The target was the NadR/Ttd14 AAA domain-containing protein from Bacteroidota.

Target sequence: MKYQNENFYILTGGPGVGKTSVLNELEKSGYTVMPETARAIIKEQMATGGEALPWKSKEIYMQLMVEASAESYREAISKNSLLPVFFDRGILDAVCYARMVGLDLSNEIQEIAEHYQYNTKIFIFPPWQAIYETDEERKQDWKEAEATFEAMKKTYQDYGYEIIEVPKDTVEKRKEFIINRIKQNTSDED

Starting minibinder sequence: SILDALERYAERLREEGISDREIEEILEDLINQIFFFIDNEKKFKERREIKRAIKELVKELRR

The two are predicted to dock like this:
Amino acid sequence: MKYQNENFYILTGGPGVGKTSVLNELEKSGYTVMPETARAIIKEQMATGGEALPWKSKEIYMQLMVEASAESYREAISKNSLLPVFFDRGILDAVCYARMVGLDLSNEIQEIAEHYQYNTKIFIFPPWQAIYETDEERKQDWKEAEATFEAMKKTYQDYGYEIIEVPKDTVEKRKEFIINRIKQNTSDED
Amino acid sequence: SILDALERYAERLREEGISDREIEEILEDLINQIFFFIDNEKKFKERREIKRAIKELVKELRR
Repeated sequence: MKYQNENFYILTGGPGVGKTSVLNELEKSGYTVMPETARAIIKEQMATGGEALPWKSKEIYMQLMVEASAESYREAISKNSLLPVFFDRGILDAVCYARMVGLDLSNEIQEIAEHYQYNTKIFIFPPWQAIYETDEERKQDWKEAEATFEAMKKTYQDYGYEIIEVPKDTVEKRKEFIINRIKQNTSDED
Repeated sequence: SILDALERYAERLREEGISDREIEEILEDLINQIFFFIDNEKKFKERREIKRAIKELVKELRR
């Protein structure tokens, strides 16, 4: 199945940078927000404690992530919104995870990643280096945060998306930044 | 909680005969998976604290 929904916008990013607060403010402003699916999947798998659910494989986790993200995408279609829909992470976040841990993508996963298309503008929240400069453990945390951020950008770019870094600012100004870029994307750039 | 769920899972793995070393590796990998998508600035500290707690749990499971 092939989808292209130009009103579907991804927000993604690194740790500790206020993405959730911005998504909450977008929802308060009347936009549809599709919640992050990854942690819910893990908690559900752990809560069922399935004797039949092997926690042995990064491949199984990645597969569940992609499937849940694709279901979230299809759910957003069924809402039939004429306004922008914001996603707290997307299908390619799971693909980025797979790349970072050295997993090959199945043909099925690759088709989902290529055929479930969001708006080309990807809003990414960069990590803030200053938070990490207090000791050696925090310097190593920074290196991981930086590597994850760069891998996320490259993954989206490899699939033809354009990265828009959300500047460090107040939650309200970050929300305004996103809304303004969306307005420019739909009216001024024609 | 995440730690409670991991403790229950560790006990099941031991009942299946999986070695303590393999249990630690499985749980550490699972902790890394859980925390990959967490966005708060305390993510890395919390991950380290849970990893430490799991190592103590597995150590206590040894006879």

Every structure and binding effect described here was computed rather than measured.

The first trial changed the binder's alanine 5 to glutamate, leucine 30 to asparagine and isoleucine 34 to leucine. All three old residues touched target Met46, with Leu30 also reaching target Trp55 and Ile34 reaching target Ile42. Of the starting design and the variant, the better predicted binder was by far the variant, which became the running best. The binder shifted, and all three new residues met target Trp55. Glu5 hydrogen-bonded to it and formed a salt bridge with target Lys56, Asn30 hydrogen-bonded to the tryptophan's backbone, and Leu34 also rested against target Ile42, Pro54 and Tyr61. This grip around Trp55 probably helped, though no single edit could be credited.

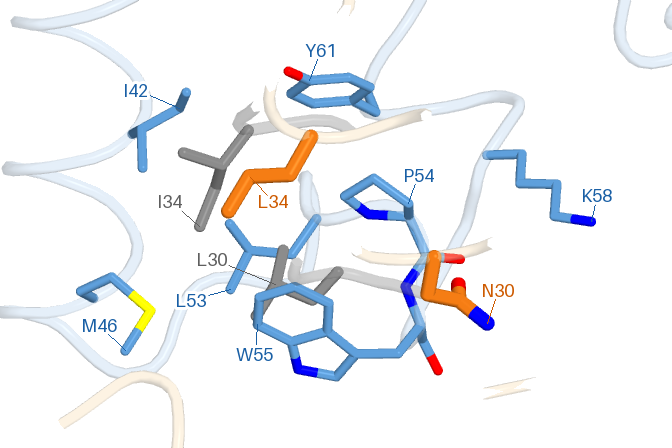
Isoleucine 34 to leucine and leucine 30 to asparagine near target Ile42, Pro54, Trp55 and Tyr61, with old side chains gray, new ones orange and target residues blue. The close-ups each come from a single predicted structure, whose polar contacts are dashed; only those that persist from model to model count as bonds in the text.

The second trial changed lysine 43 to alanine. The lysine had lain against target Arg39, another positive side chain. Predicted binding after the edit was better than that of the running best, and the edit was kept. Ala43 only grazed the arginine, which now formed a salt bridge with binder Glu46. Trading repulsion for attraction was the likely benefit.

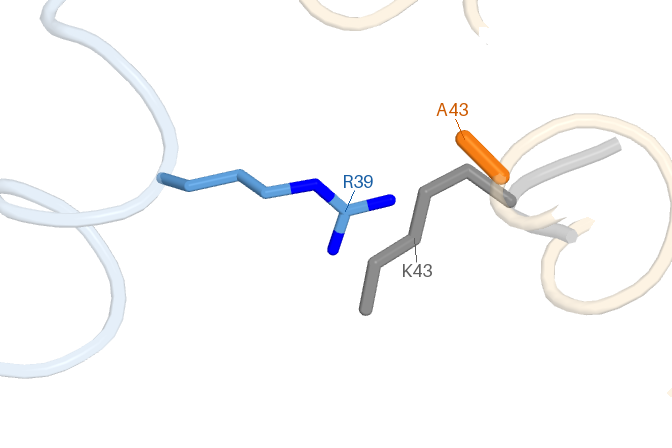
Lysine 43 to alanine beside target Arg39.

The third trial changed leucine 34 to phenylalanine, phenylalanine 37 to tryptophan and aspartate 39 to serine. Leu34 occupied the patch around target Trp55, while Phe37, in a binder loop, sat among target Ala38, Tyr61, Met65, Asp93, Ala94 and Tyr97. Asp39 formed salt bridges with target Lys19 and Arg89 and a backbone hydrogen bond with Gly16. Per the model, these edits probably lowered affinity greatly, and they were dropped. The larger rings kept similar neighbours, but Ser39 offered only a hydrogen bond to target Lys19. Losing the charge plausibly hurt, although crowding could have contributed.

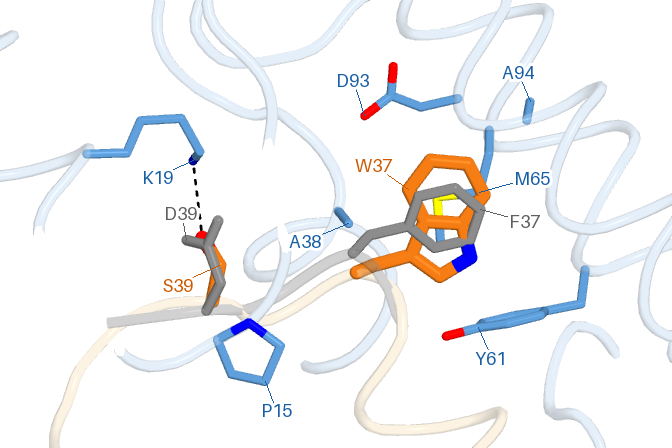
Phenylalanine 37 to tryptophan and aspartate 39 to serine, with target Pro15, Lys19, Tyr61 and Met65.

The fourth trial changed glutamine 33 to glutamate, in the second helix. The glutamine touched target Pro54, Lys58 and Val101 and hydrogen-bonded to Tyr97. So, variant versus running best: they were predicted to bind about equally, and the running best stayed. Glu33 preserved those contacts and added a salt bridge to target Lys58, perhaps offset by the cost of drawing a charge out of water.

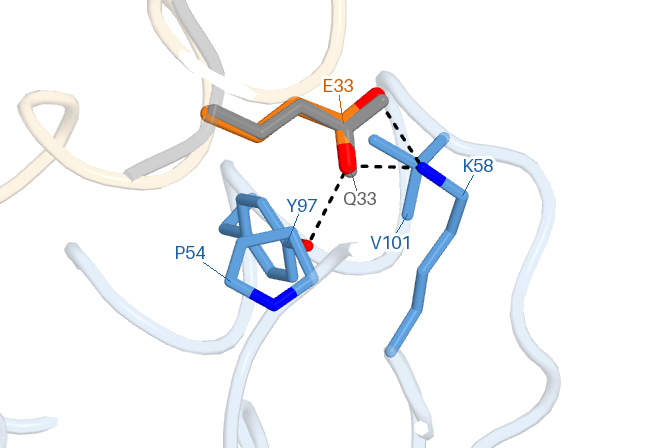
Glutamine 33 to glutamate among target Pro54, Lys58, Tyr97 and Val101.

The fifth trial changed glutamate 5 to asparagine, leucine 6 to lysine and phenylalanine 36 to tryptophan. Glu5 and Leu6 held the first helix against target Trp55, and Phe36 filled a pocket of target Cys96, Tyr97, Met100, Thr148 and Met152. Under these edits, computed affinity moved sharply downward, and none was kept. The variant could not be placed reliably, so contacts offered no explanation.

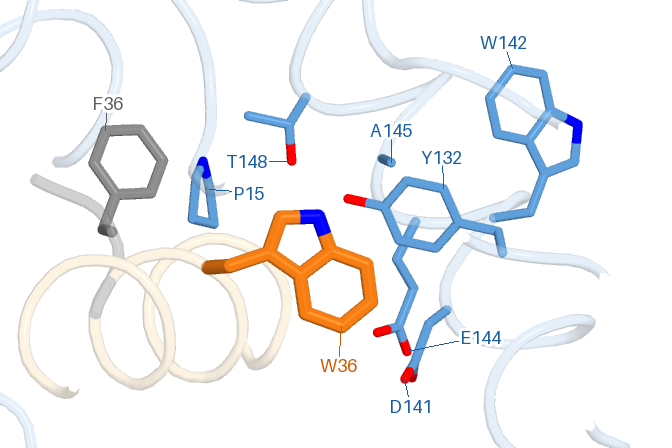
Phenylalanine 36 to tryptophan, with target Pro15, Tyr132, Glu144 and Thr148.

The sixth trial changed asparagine 32 to isoleucine, where the second helix hydrogen-bonded to target Glu144. According to the prediction, this made the binder worse at holding the target, and the asparagine stayed. Ile32 still touched the glutamate but could not donate a side-chain hydrogen bond, which probably left that charge less well satisfied.

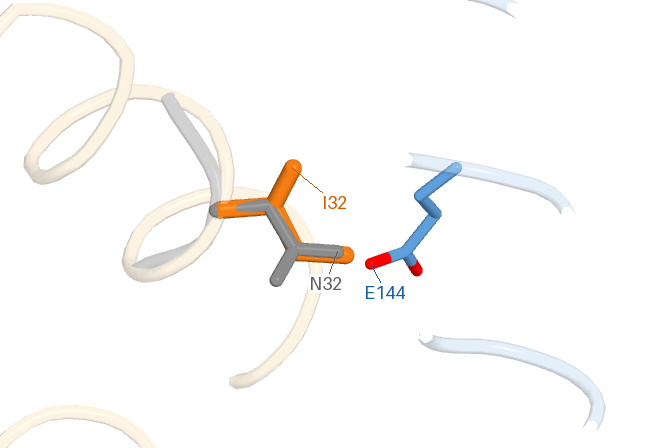
Asparagine 32 to isoleucine beside target Glu144.

The seventh trial changed serine 1 to tyrosine. This terminal serine had only brushed target Met46. Of the two designs, the better predicted binder was the running best, which was retained. Tyr1 made fuller contact with the methionine, so the contacts did not account for the decline.

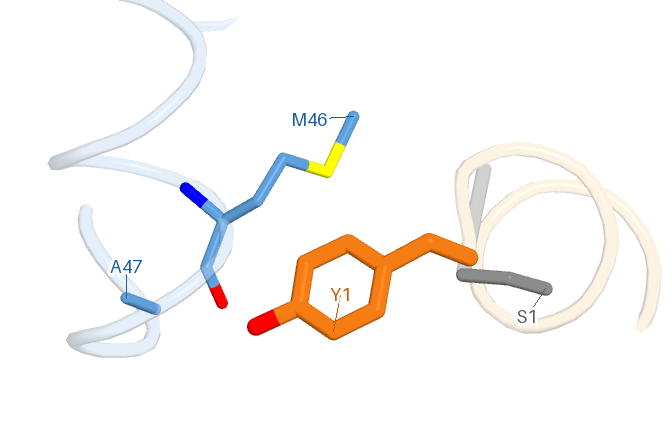
Serine 1 to tyrosine near target Met46 and Ala47.

The eighth trial changed leucine 6 to phenylalanine, asparagine 32 to isoleucine and asparagine 40 to glutamine. Leu6 touched target Trp55, Asn32 bonded to target Glu144, and Asn40 skimmed target Thr20 and Arg39. Modelled binding afterwards was far worse than that of the running best, and the edits were discarded. No dependable arrangement emerged. Ile32 had been unfavourable alone and probably contributed.

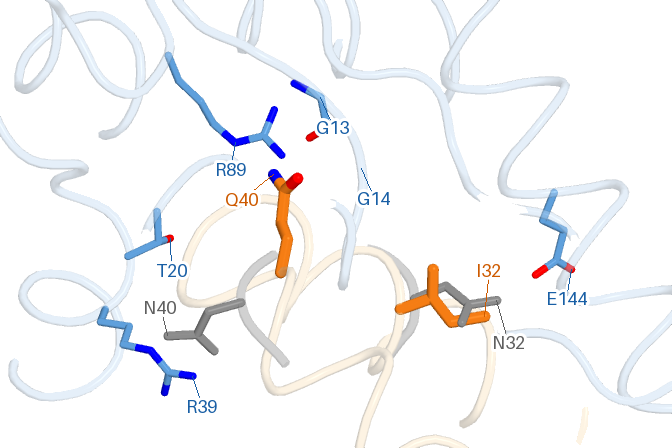
Asparagine 40 to glutamine and asparagine 32 to isoleucine, overlaid on the earlier design's pose near target Thr20, Arg39 and Glu144.

The ninth trial changed leucine 6 to alanine, phenylalanine 36 to arginine and arginine 48 to glutamate. On the target, the old residues lay by Trp55, in the Met100 pocket and near the like-charged Arg138, respectively. Per the model, the edits probably cut affinity steeply, and they were dropped. The binder's position was uncertain, but a charge would be expected to suit that largely nonpolar pocket poorly.

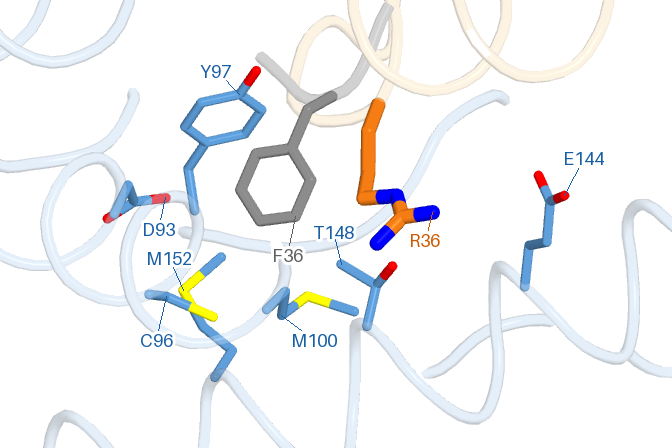
Phenylalanine 36 to arginine, with target Cys96, Tyr97, Met100 and Met152.

The tenth trial changed leucine 34 to alanine, phenylalanine 44 to methionine and arginine 52 to leucine. Leu34 sat in the target's Trp55 patch, Phe44 in the third helix touched target Pro15 and Tyr132, and Arg52 had no consistent partner. Against the running best, the variant was predicted to bind far more weakly and was set aside. Ala34 lost its packing against target Ile42, Trp55 and Tyr61, Met44 no longer reached target Tyr132, and Leu52 scarcely met target Glu137. Reduced hydrophobic contact was the likely cost.

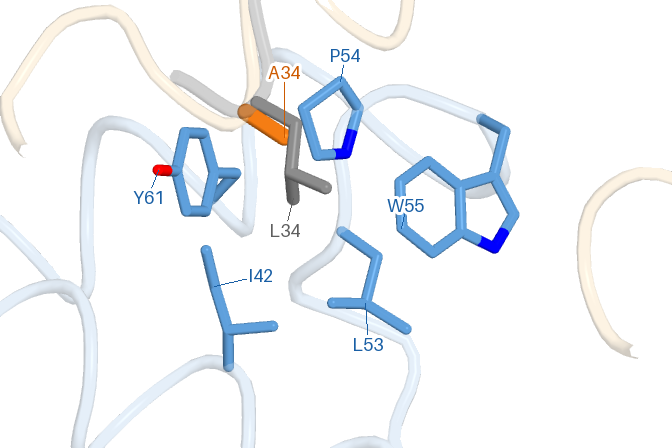
Leucine 34 to alanine among target Ile42, Pro54, Trp55 and Tyr61.

The eleventh trial changed asparagine 32 to isoleucine, aspartate 39 to asparagine and phenylalanine 44 to threonine. Their target partners had included Glu144 for the first, Lys19 and Arg89 for the second, and Pro15 and Tyr132 for the third. Under these edits, predicted affinity fell a long way, and the running best stood. With no trustworthy structure, the loss of charge pairing, hydrogen bonding and aromatic contact remained only a plausible explanation.

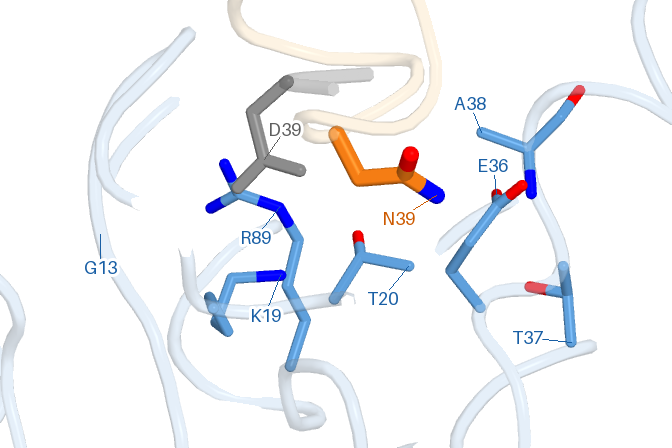
Aspartate 39 to asparagine, overlaid on the earlier design's pose near target Lys19 and Arg89.

The twelfth trial changed glutamine 33 to glutamate, leucine 34 to glutamate and phenylalanine 36 to tyrosine. On the target, the old residues touched Lys58, the Trp55 patch and the Met100 pocket, respectively. According to the prediction, the binder became much worse at holding the target, and nothing was kept. Its placement was unresolved. Since Glu33 alone had been neutral, suspicion fell on the polar groups introduced at the two hydrophobic sites.

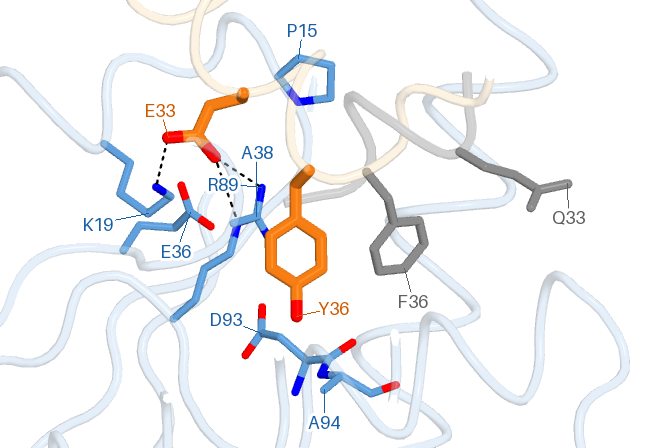
Phenylalanine 36 to tyrosine and glutamine 33 to glutamate, with target Pro15, Lys19, Arg89 and Asp93.

The thirteenth trial changed leucine 6 to arginine, leucine 34 to aspartate and arginine 48 to threonine. Both leucines leaned on target Trp55, and Arg48 lay near target Arg138. Of the two designs, the running best was by far the better predicted binder, and it stayed. No reliable contacts could be read, but charged replacements for the leucines probably suited the tryptophan's surroundings poorly.

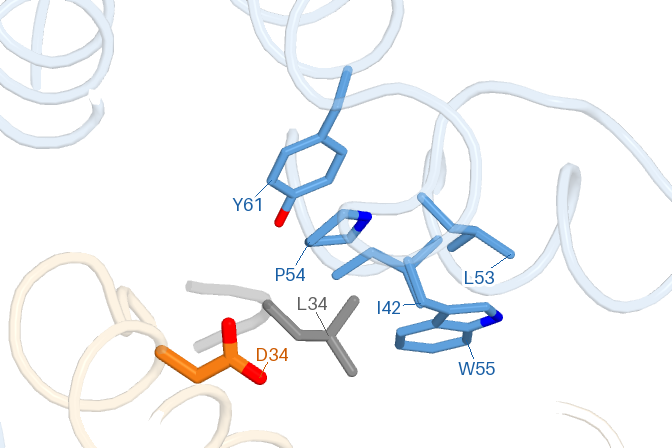
Leucine 34 to aspartate, overlaid on the earlier design's pose among target Ile42, Pro54, Trp55 and Tyr61.

The fourteenth trial changed glutamine 33 to glutamate, isoleucine 38 to leucine and asparagine 40 to aspartate. Gln33 lay by target Lys58 and Tyr97, Ile38 touched target Ala38, Arg39 and Ile42, and Asn40 just reached target Thr20 and Arg39. Predicted binding afterwards was better than that of the running best, and all three edits were carried forward. Glu33 paired with target Lys58, Leu38 lost touch with target Ile42, and Asp40 replaced binder Glu46 as the salt-bridge partner of target Arg39. Binder Arg48 also gained a bridge to target Asp141. Glu33's earlier neutrality suggested that the loop edits, or the combination, made the difference.

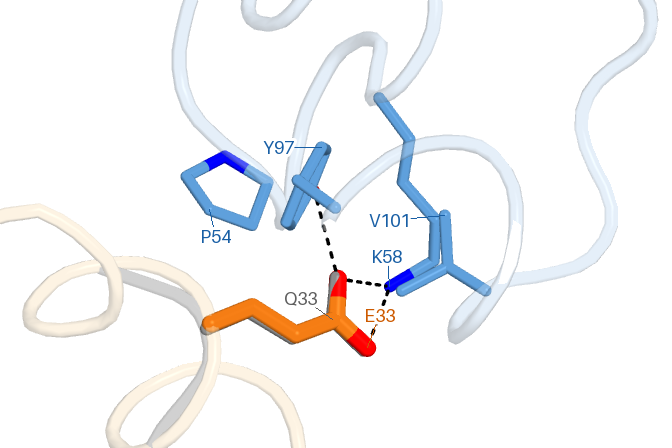
Glutamine 33 to glutamate, with target Pro54, Lys58, Tyr97 and Val101.

The fifteenth trial changed phenylalanine 36 to leucine, leucine 38 to phenylalanine and arginine 48 to lysine. Phe36 filled the target's Met100 pocket, Leu38 touched target Ala38 and Arg39, and Arg48 paired with target Asp141. Per the model, the edits probably lowered affinity, and they were dropped. Phe38 reached target Ile42, but Leu36 lost target Cys96 and Met152, and Lys48 lacked the salt bridge. Either loss could have outweighed the added contact.

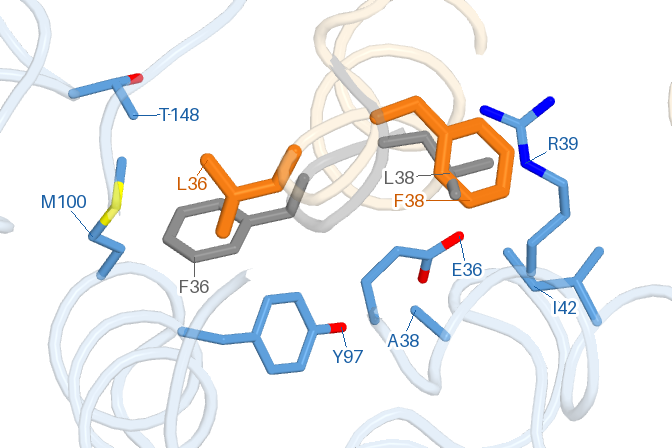
Phenylalanine 36 to leucine and leucine 38 to phenylalanine, with target Arg39, Ile42, Tyr97 and Met100.

The best design overall came from the fourteenth trial and was predicted to bind far better than the start, with a confidently modelled interface. It had acquired Glu5, Asn30, Glu33, Leu34, Leu38, Asp40 and Ala43.

Final sequence: SILDELERYAERLREEGISDREIEEILEDNINELFFFLDDEKAFKERREIKRAIKELVKELRR

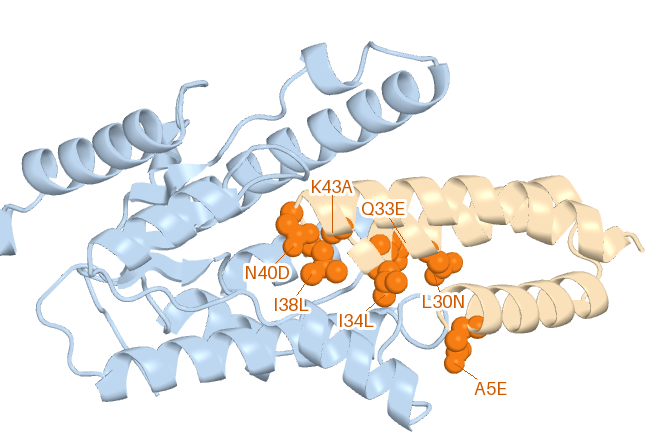
The whole final complex, with the target pale blue, the binder pale orange and side chains that differ from the start as orange spheres.

The predictions favoured a hydrophobic centre on the binder: Leu34 and Leu6 against target Trp55, Phe36 in the target's Met100 pocket, and Phe37 against target Tyr61 and Met65. Around it they favoured hydrogen bonds from Glu5 and Asn30 to target Trp55, and from Asn32 to target Glu144. Acidic side chains suited the target's positive charges, with Glu5 facing Lys56, Asp39 facing Lys19 and Arg89, and Asp40 facing Arg39.

Single edits argued against lysine at binder position 43, isoleucine at 32 and tyrosine at 1. Less directly, because those edits came in groups, the predictions disfavoured shrinking or charging positions 6 and 34, replacing the phenylalanines at 36, 37 and 44, and removing the negative charge at 39.